Side-chain swaps in a minibinder against an HPt domain

A histidine that relays phosphoryl groups is the hallmark of the family to which the target, an HPt domain-containing protein from Thermodesulfobacteriota, belongs. All structures and binding outcomes here are computer predictions, with no experimental measurement behind them.

Target sequence: MVKWQREKLLQELEPEELNELLEIFYLSSKQLTEEIEKALSSGEIDTVREKAHSLKGACATIFLEEAHVLAFNLEKAVSLAEAQNLFKKLKKELKAFWQMLEKRSKDNDK

Starting binder sequence: SLTREDIERAVASLAQPFFATPAFDAFVDEYAEDPDSDENRELARANVRSLLTMVRELRRELARLN

The two are predicted to dock like this:
Amino acid sequence: MVKWQREKLLQELEPEELNELLEIFYLSSKQLTEEIEKALSSGEIDTVREKAHSLKGACATIFLEEAHVLAFNLEKAVSLAEAQNLFKKLKKELKAFWQMLEKRSKDNDK
Amino acid sequence: SLTREDIERAVASLAQPFFATPAFDAFVDEYAEDPDSDENRELARANVRSLLTMVRELRRELARLN
């Protein structure tokens, strides 16, 4: 299960603001993940670092701790092999979180 | 005429550089070390609300094109 410290953010935001932030995170993290995957397949390590930096900030903003740590380490990766391994773990964490957000959206619509 | 996917891509692209700003970079490091700091929480809230304002403005402008 993805560990998410939602409660810290809720103390600072209204429910509508939280929903908007989570939608922005959902859209941006999916786009960033696609761009990182493409950059890794092309060996473009500088692009991987740039996009990992943005993803690190996004994960921190919503307090998604494990994904934040993985994105931080991905930005610091010194080899393509290390970056590929870290990205595999990061993508798994993000996919689990996206599924949770999709379920949350369905429940709110009911 | 813009599709839903066009709008979603625009929102995602707008948010990317925002999450990479030096203000977020410094906040990320300090907040992870001291998440109970009132100053860090206020900064996080302000940064989030700035992002929401930008996204709301973008959505409003894109709606005018449809």

The binder is a 66-residue, three-helix protein whose second helix rests against the target's His53. Each mutant is built on, and compared with, the working design, meaning the best so far. Swapped residues always belong to the binder.

The first mutant has tyrosine in place of Ser13, which hydrogen-bonds to target Gln31, and histidine in place of Arg59, which pairs with target Glu23. It scores far below the starting design. The model cannot place it reliably, so neither swap can be singled out.

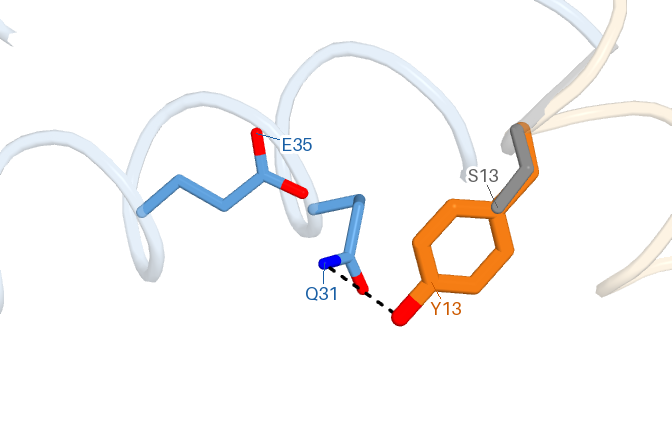
Tyrosine in place of Ser13 near target Gln31 and Glu35, with the old side chain gray, the new orange and the target blue. Here and below, any dashes link polar atoms that lie close in one sampled model; the description keeps to bonds found in a majority of the models.

Glutamate in place of Gln16 comes with glutamine in place of Phe24. Gln16 hydrogen-bonds to target Gln31, Glu35 and Lys51, while Phe24 lies against target Thr61. The pair is predicted to be beneficial and becomes the working design. Glu16 forms a salt bridge with Lys51, despite nearby target Glu35 and Glu50, and Gln24 hydrogen-bonds to Thr61. Either polar match could explain the gain.

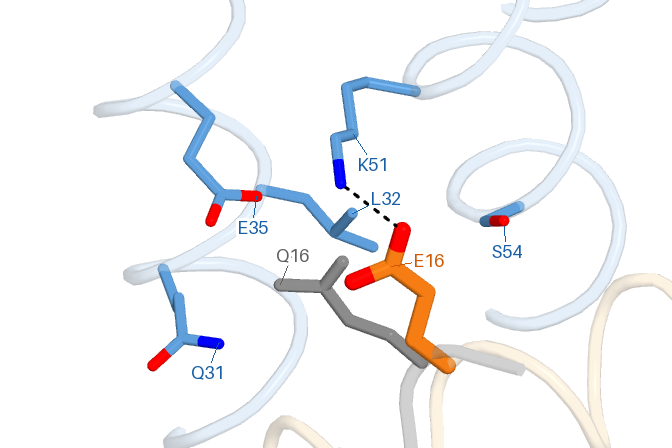
Glutamate in place of Gln16, with target Gln31, Leu32, Glu35, Lys51 and Ser54.

Next come histidine in place of Gln24, methionine in place of Pro35 and alanine in place of Val48. These residues respectively bond to target Thr61, graze target Lys8, and cover target Leu13 and Leu21. The mutant underperforms in silico. His24 and Met35 add contacts, but Ala48 no longer reaches Leu13, perhaps leaving the hydrophobic patch underfilled.

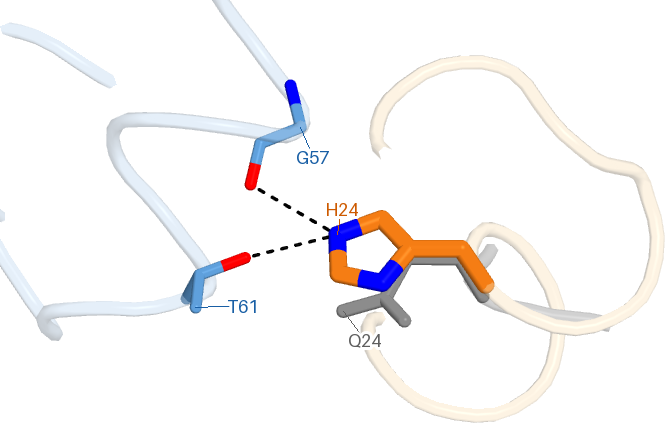
Histidine in place of Gln24, with target Gly57 and Thr61.

Another mutant puts tyrosine in place of both Val48 and Leu51, which sit against target Leu13, Leu21 and Ile24. It is predicted to be severely damaging. The rings touch more of the target, but the first helix loses contacts with target Leu27 and Gln31, suggesting that their bulk props the binder away.

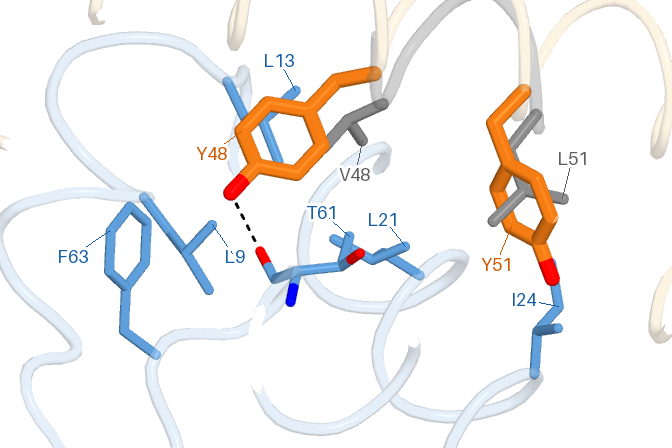
Tyrosines in place of Val48 and Leu51, with target Leu9, Leu13, Leu21, Ile24, Thr61 and Phe63.

Valine in place of Ile7, aspartate in place of Glu8 and glutamate in place of Ala32 are tested together. Of the old residues, only Glu8 steadily touches the target, at Leu27. The mutant outperforms in silico, and all three swaps are kept. Glu32 hydrogen-bonds to target His68 and lies against target Phe72, while binder Glu16 gains a bond to target Gln31. The added reach of Glu32 is a plausible cause, though it is not isolated.

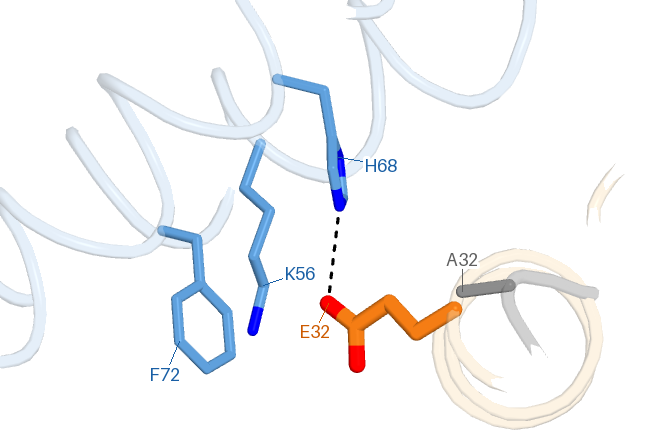
Glutamate in place of Ala32, with the old binder overlaid on the new pose and target Lys56, His68 and Phe72.

Tyrosine in place of that Glu32 is paired with lysine in place of Leu52, which rests on target Glu17 and Glu20. The change is predicted to be deleterious. Lys52 gains a salt bridge to Glu17, but Tyr32 gives up the His68 bond and Phe72 contact. The pose shifts, possibly to accommodate the ring.

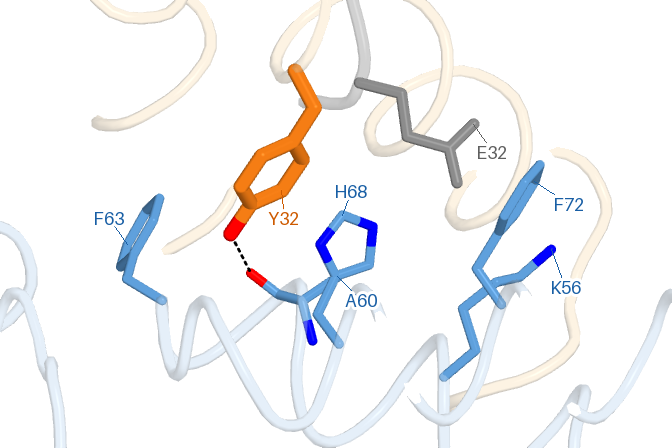
Tyrosine in place of Glu32, with target Lys56, Ala60, Phe63, His68 and Phe72.

The next mutant has alanine in place of Val28, which only brushes the target, and glycine in place of Ala44, which touches target Phe63. It scores below the working design. Neither smaller residue holds a steady contact, and glycine may also loosen the third helix.

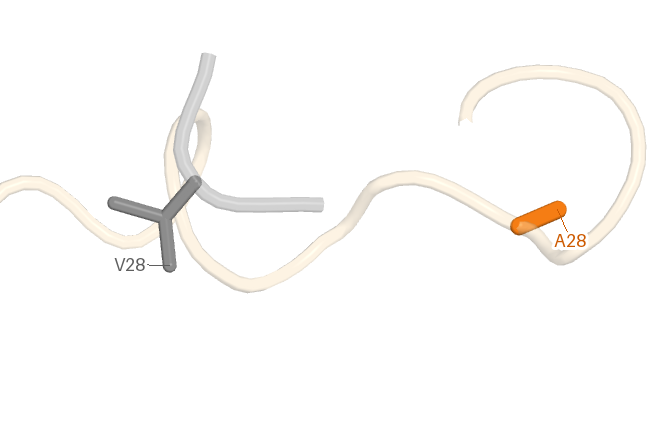
Alanine in place of Val28, with the old binder overlaid on the new pose and no target residue near enough to draw.

Aspartate in place of Ser13 accompanies glutamine in place of Glu16. Both old residues bond to target Gln31, and Glu16 also pairs with target Lys51. The mutant underperforms badly in silico. The Gln31 bonds disappear and the salt bridge becomes a hydrogen bond. Since the starting design docks with Gln16, the aspartate may account for much of the drop.

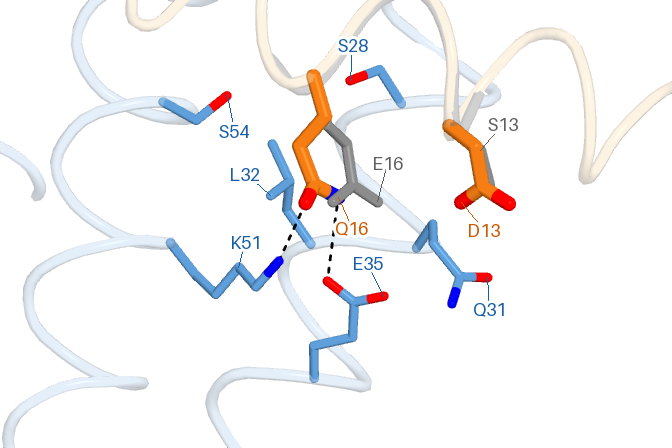
Aspartate in place of Ser13 and glutamine in place of Glu16, with target Ser28, Gln31, Leu32, Glu35, Lys51 and Ser54.

Tryptophan in place of Ala12, which sits against target Leu27 and Gln31, is combined with methionine in place of the lightly engaged Val28. The result is predicted to be strongly deleterious. Both gain contacts, yet binder Ser13 and Glu16 lose their bonds to Gln31, as though the indole crowds a close approach.

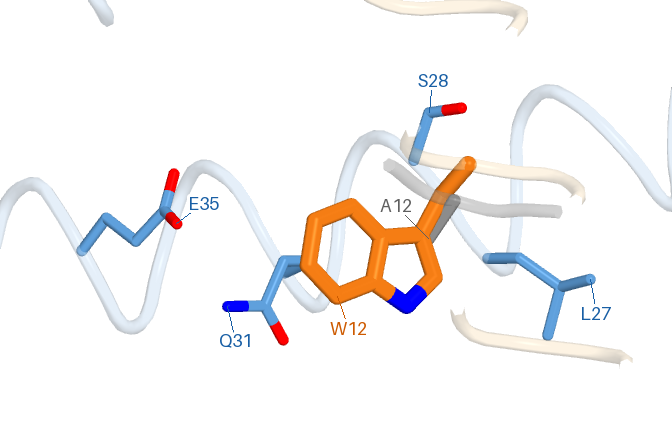
Tryptophan in place of Ala12, with target Leu27, Ser28, Gln31 and Glu35.

Glutamine in place of Glu32, the partner of target His68 and Phe72, comes with threonine in place of Ala44, beside target Phe63. This mutant scores far below the working design. Gln32 keeps the His68 bond but leaves Phe72, and Thr44 still touches Phe63. The lost charge or threonine's poor fit in helices may matter, but the contacts scarcely explain so large a fall.

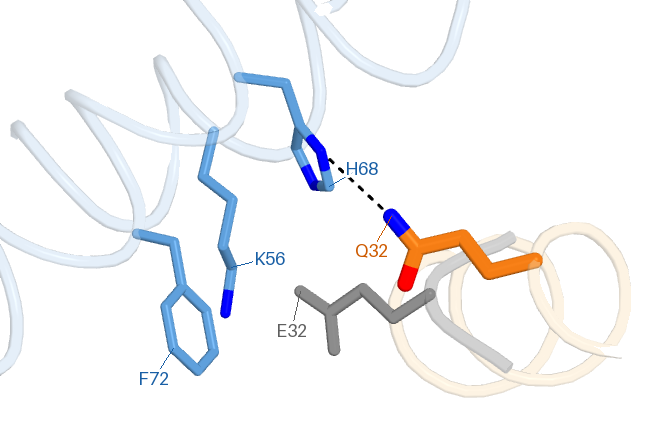
Glutamine in place of Glu32, with target Lys56, His68 and Phe72.

Phenylalanine in place of Glu16, the partner of target Lys51, is joined by tyrosine in place of Phe27 and arginine in place of Tyr31, both of which rest on target Ala60. The set is predicted to be highly damaging. Phe16 cannot form the salt bridge, Tyr27 makes no steady contact, and binder Glu32 leaves target His68 and Phe72. Both helices probably suffer.

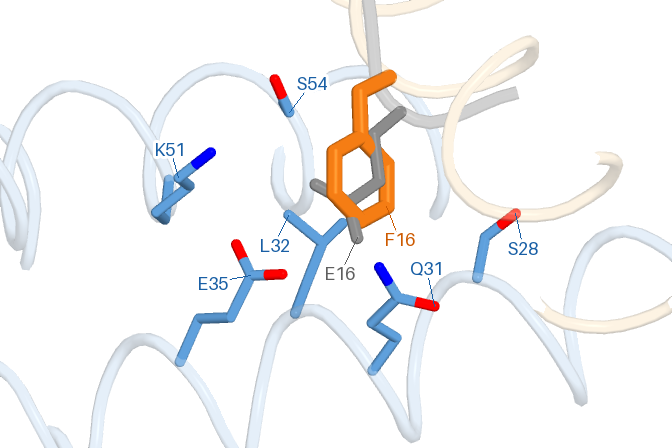
Phenylalanine in place of Glu16, with target Ser28, Gln31, Leu32, Glu35, Lys51 and Ser54.

Threonine in place of Ser13, which bonds to target Gln31, is paired with alanine in place of Glu30, which has no steady contact. The mutant underperforms in silico. Thr13 retains the bond, but binder Glu16 loses its own to Gln31, so the extra methyl may disturb this cluster.

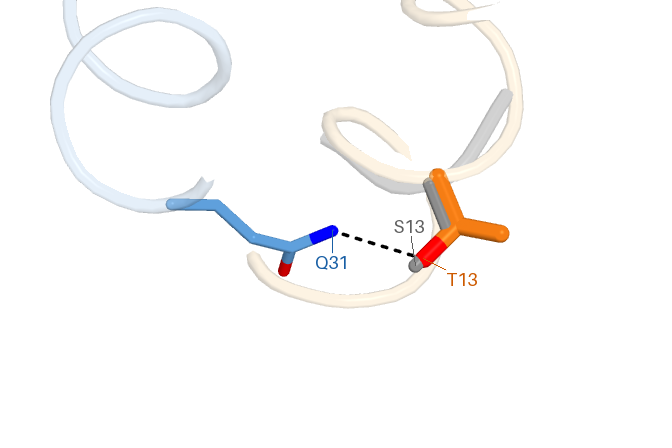
Threonine in place of Ser13, with target Gln31.

Methionine in place of Arg9, leucine in place of Ala12 and tyrosine in place of Arg56 follow. Arg9 grazes target Gln31, Ala12 meets target Leu27 and Gln31, and Arg56 pairs with target Glu20. The mutant scores far below the working design. Met9 and Tyr56 hold no steady contact, and binder Ser13 and Glu16 again lose their Gln31 bonds. As with tryptophan, bulk at position 12 is a likely contributor.

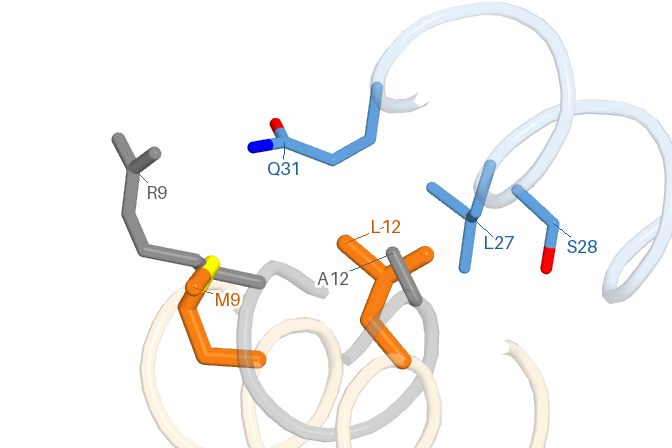
Leucine in place of Ala12 and methionine in place of Arg9, with target Leu27, Ser28 and Gln31.

Another mutant carries valine in place of Glu32, which bonds to target His68, and proline in place of Arg49, which pairs with target Glu17. It is predicted to be strongly deleterious. Both interactions vanish, although Val32 still touches target Phe72, and proline probably distorts the third helix.

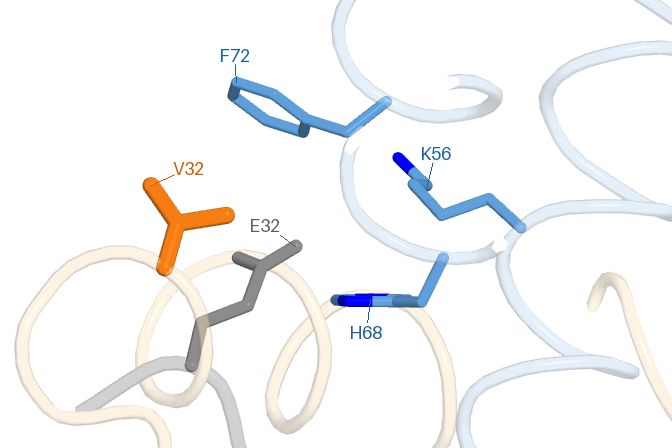
Valine in place of Glu32, with target Lys56, His68 and Phe72.

Histidine in place of Gln24, the partner of target Thr61, returns with lysine in place of Glu42, which has no steady contact. The pair is predicted to be neutral and is not adopted. His24 bonds to Thr61 and the backbone of target Gly57, while Lys42 stays unengaged. The earlier loss with His24 therefore more likely stems from Met35 or Ala48.

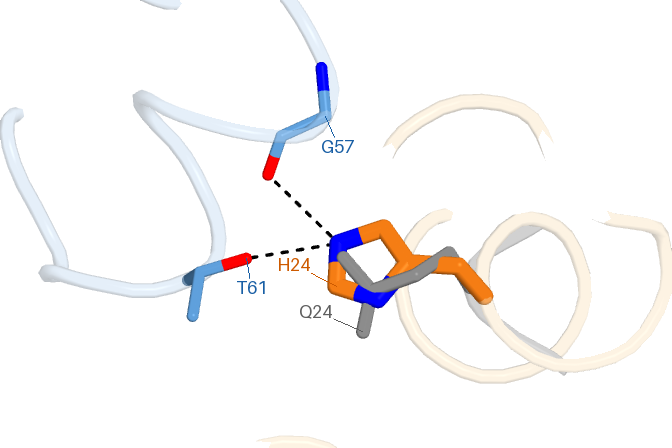
Histidine in place of Gln24, with target Gly57 and Thr61.

Glutamine in place of Phe27, which covers target Ala60 and Thr61, comes with tyrosine in place of Val55, which meets target Ile24. The mutant underperforms by a wide margin in silico. Tyr55 gains a bond to target Glu23, but Gln27 disengages and the first helix loses contacts. Lost aromatic packing and added bulk could both contribute.

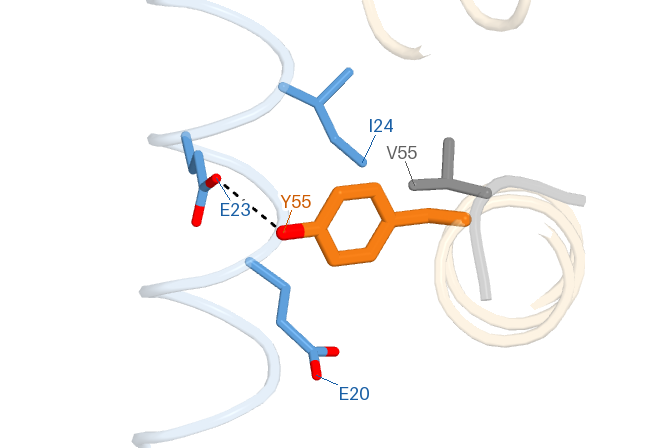
Tyrosine in place of Val55, with target Glu20, Glu23 and Ile24.

Alanine in place of Asn40, which skims target Phe63, accompanies methionine in place of Ala44, which rests on the same ring. The pair is predicted to be advantageous and is carried forward. Ala40 makes no steady contact, whereas Met44 spans target Glu12, Leu13 and Phe63. Its flexible, unbranched chain probably fills space that glycine, alanine and threonine leave open.

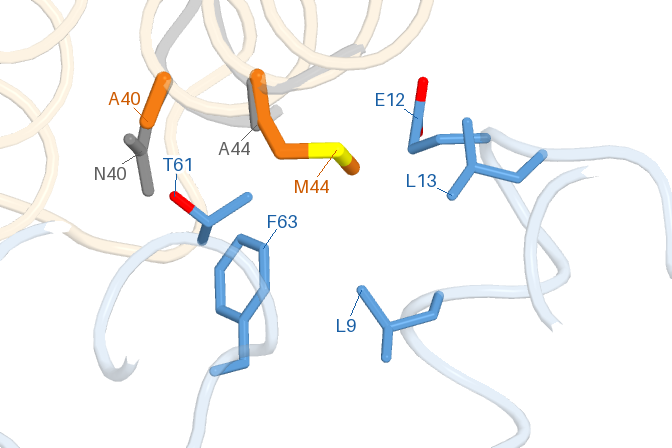
Methionine in place of Ala44 and alanine in place of Asn40, with target Leu9, Glu12, Leu13, Thr61 and Phe63.

Valine in place of Gln24, which bonds to target Thr61, is tested with lysine in place of the loop residue Pro35, now against target Phe63. The swaps are predicted to be tolerated, with no gain, and are not kept. Val24 touches target Gly57, and Lys35 only brushes the target. The Thr61 bond thus appears dispensable.

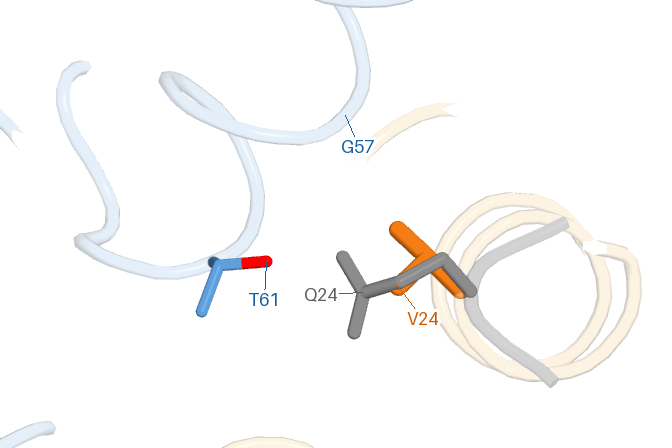
Valine in place of Gln24, with target Gly57 and Thr61.

The best design carries Val7, Asp8, Glu16, Gln24, Glu32, Ala40 and Met44. It scores far above the start, with a confidently predicted interface.

Final binder sequence: SLTREDVDRAVASLAEPFFATPAQDAFVDEYEEDPDSDEARELMRANVRSLLTMVRELRRELARLN

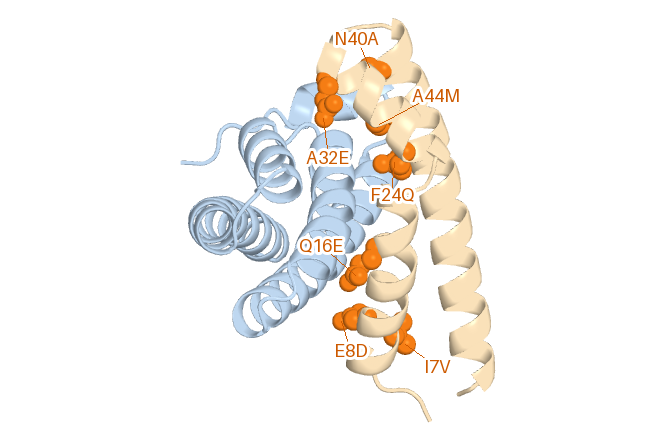
The final complex, with the target pale blue, the binder pale orange and side chains that differ from the start as orange spheres.

Although no swap is tested alone, the predictions favor a consistent pattern. On the first helix, small Ala12 and Ser13 sit by target Gln31, Glu16 pairs with target Lys51, and Phe19 covers target Ser54, Gly57, Ala58 and Thr61. On the second, aromatic Phe27 and Tyr31 lie over target Ala60, and Glu32 reaches target His68 and Phe72, while position 24 accepts some variety. On the third, methionine at 44 and aliphatic residues at 48, 51 and 55 suit target Leu13, Leu21, Ile24 and Phe63, with arginines at 45, 49, 56 and 59 facing the target's glutamates.

The predictions disfavor enlarging positions 12 and 13, placing tyrosine at 48, 51 or 55, replacing Phe27 or Glu32, removing salt bridges, and putting glycine or proline in the third helix. Added contacts bring no predicted gain when they come at the cost of the hydrogen bonds around target Gln31.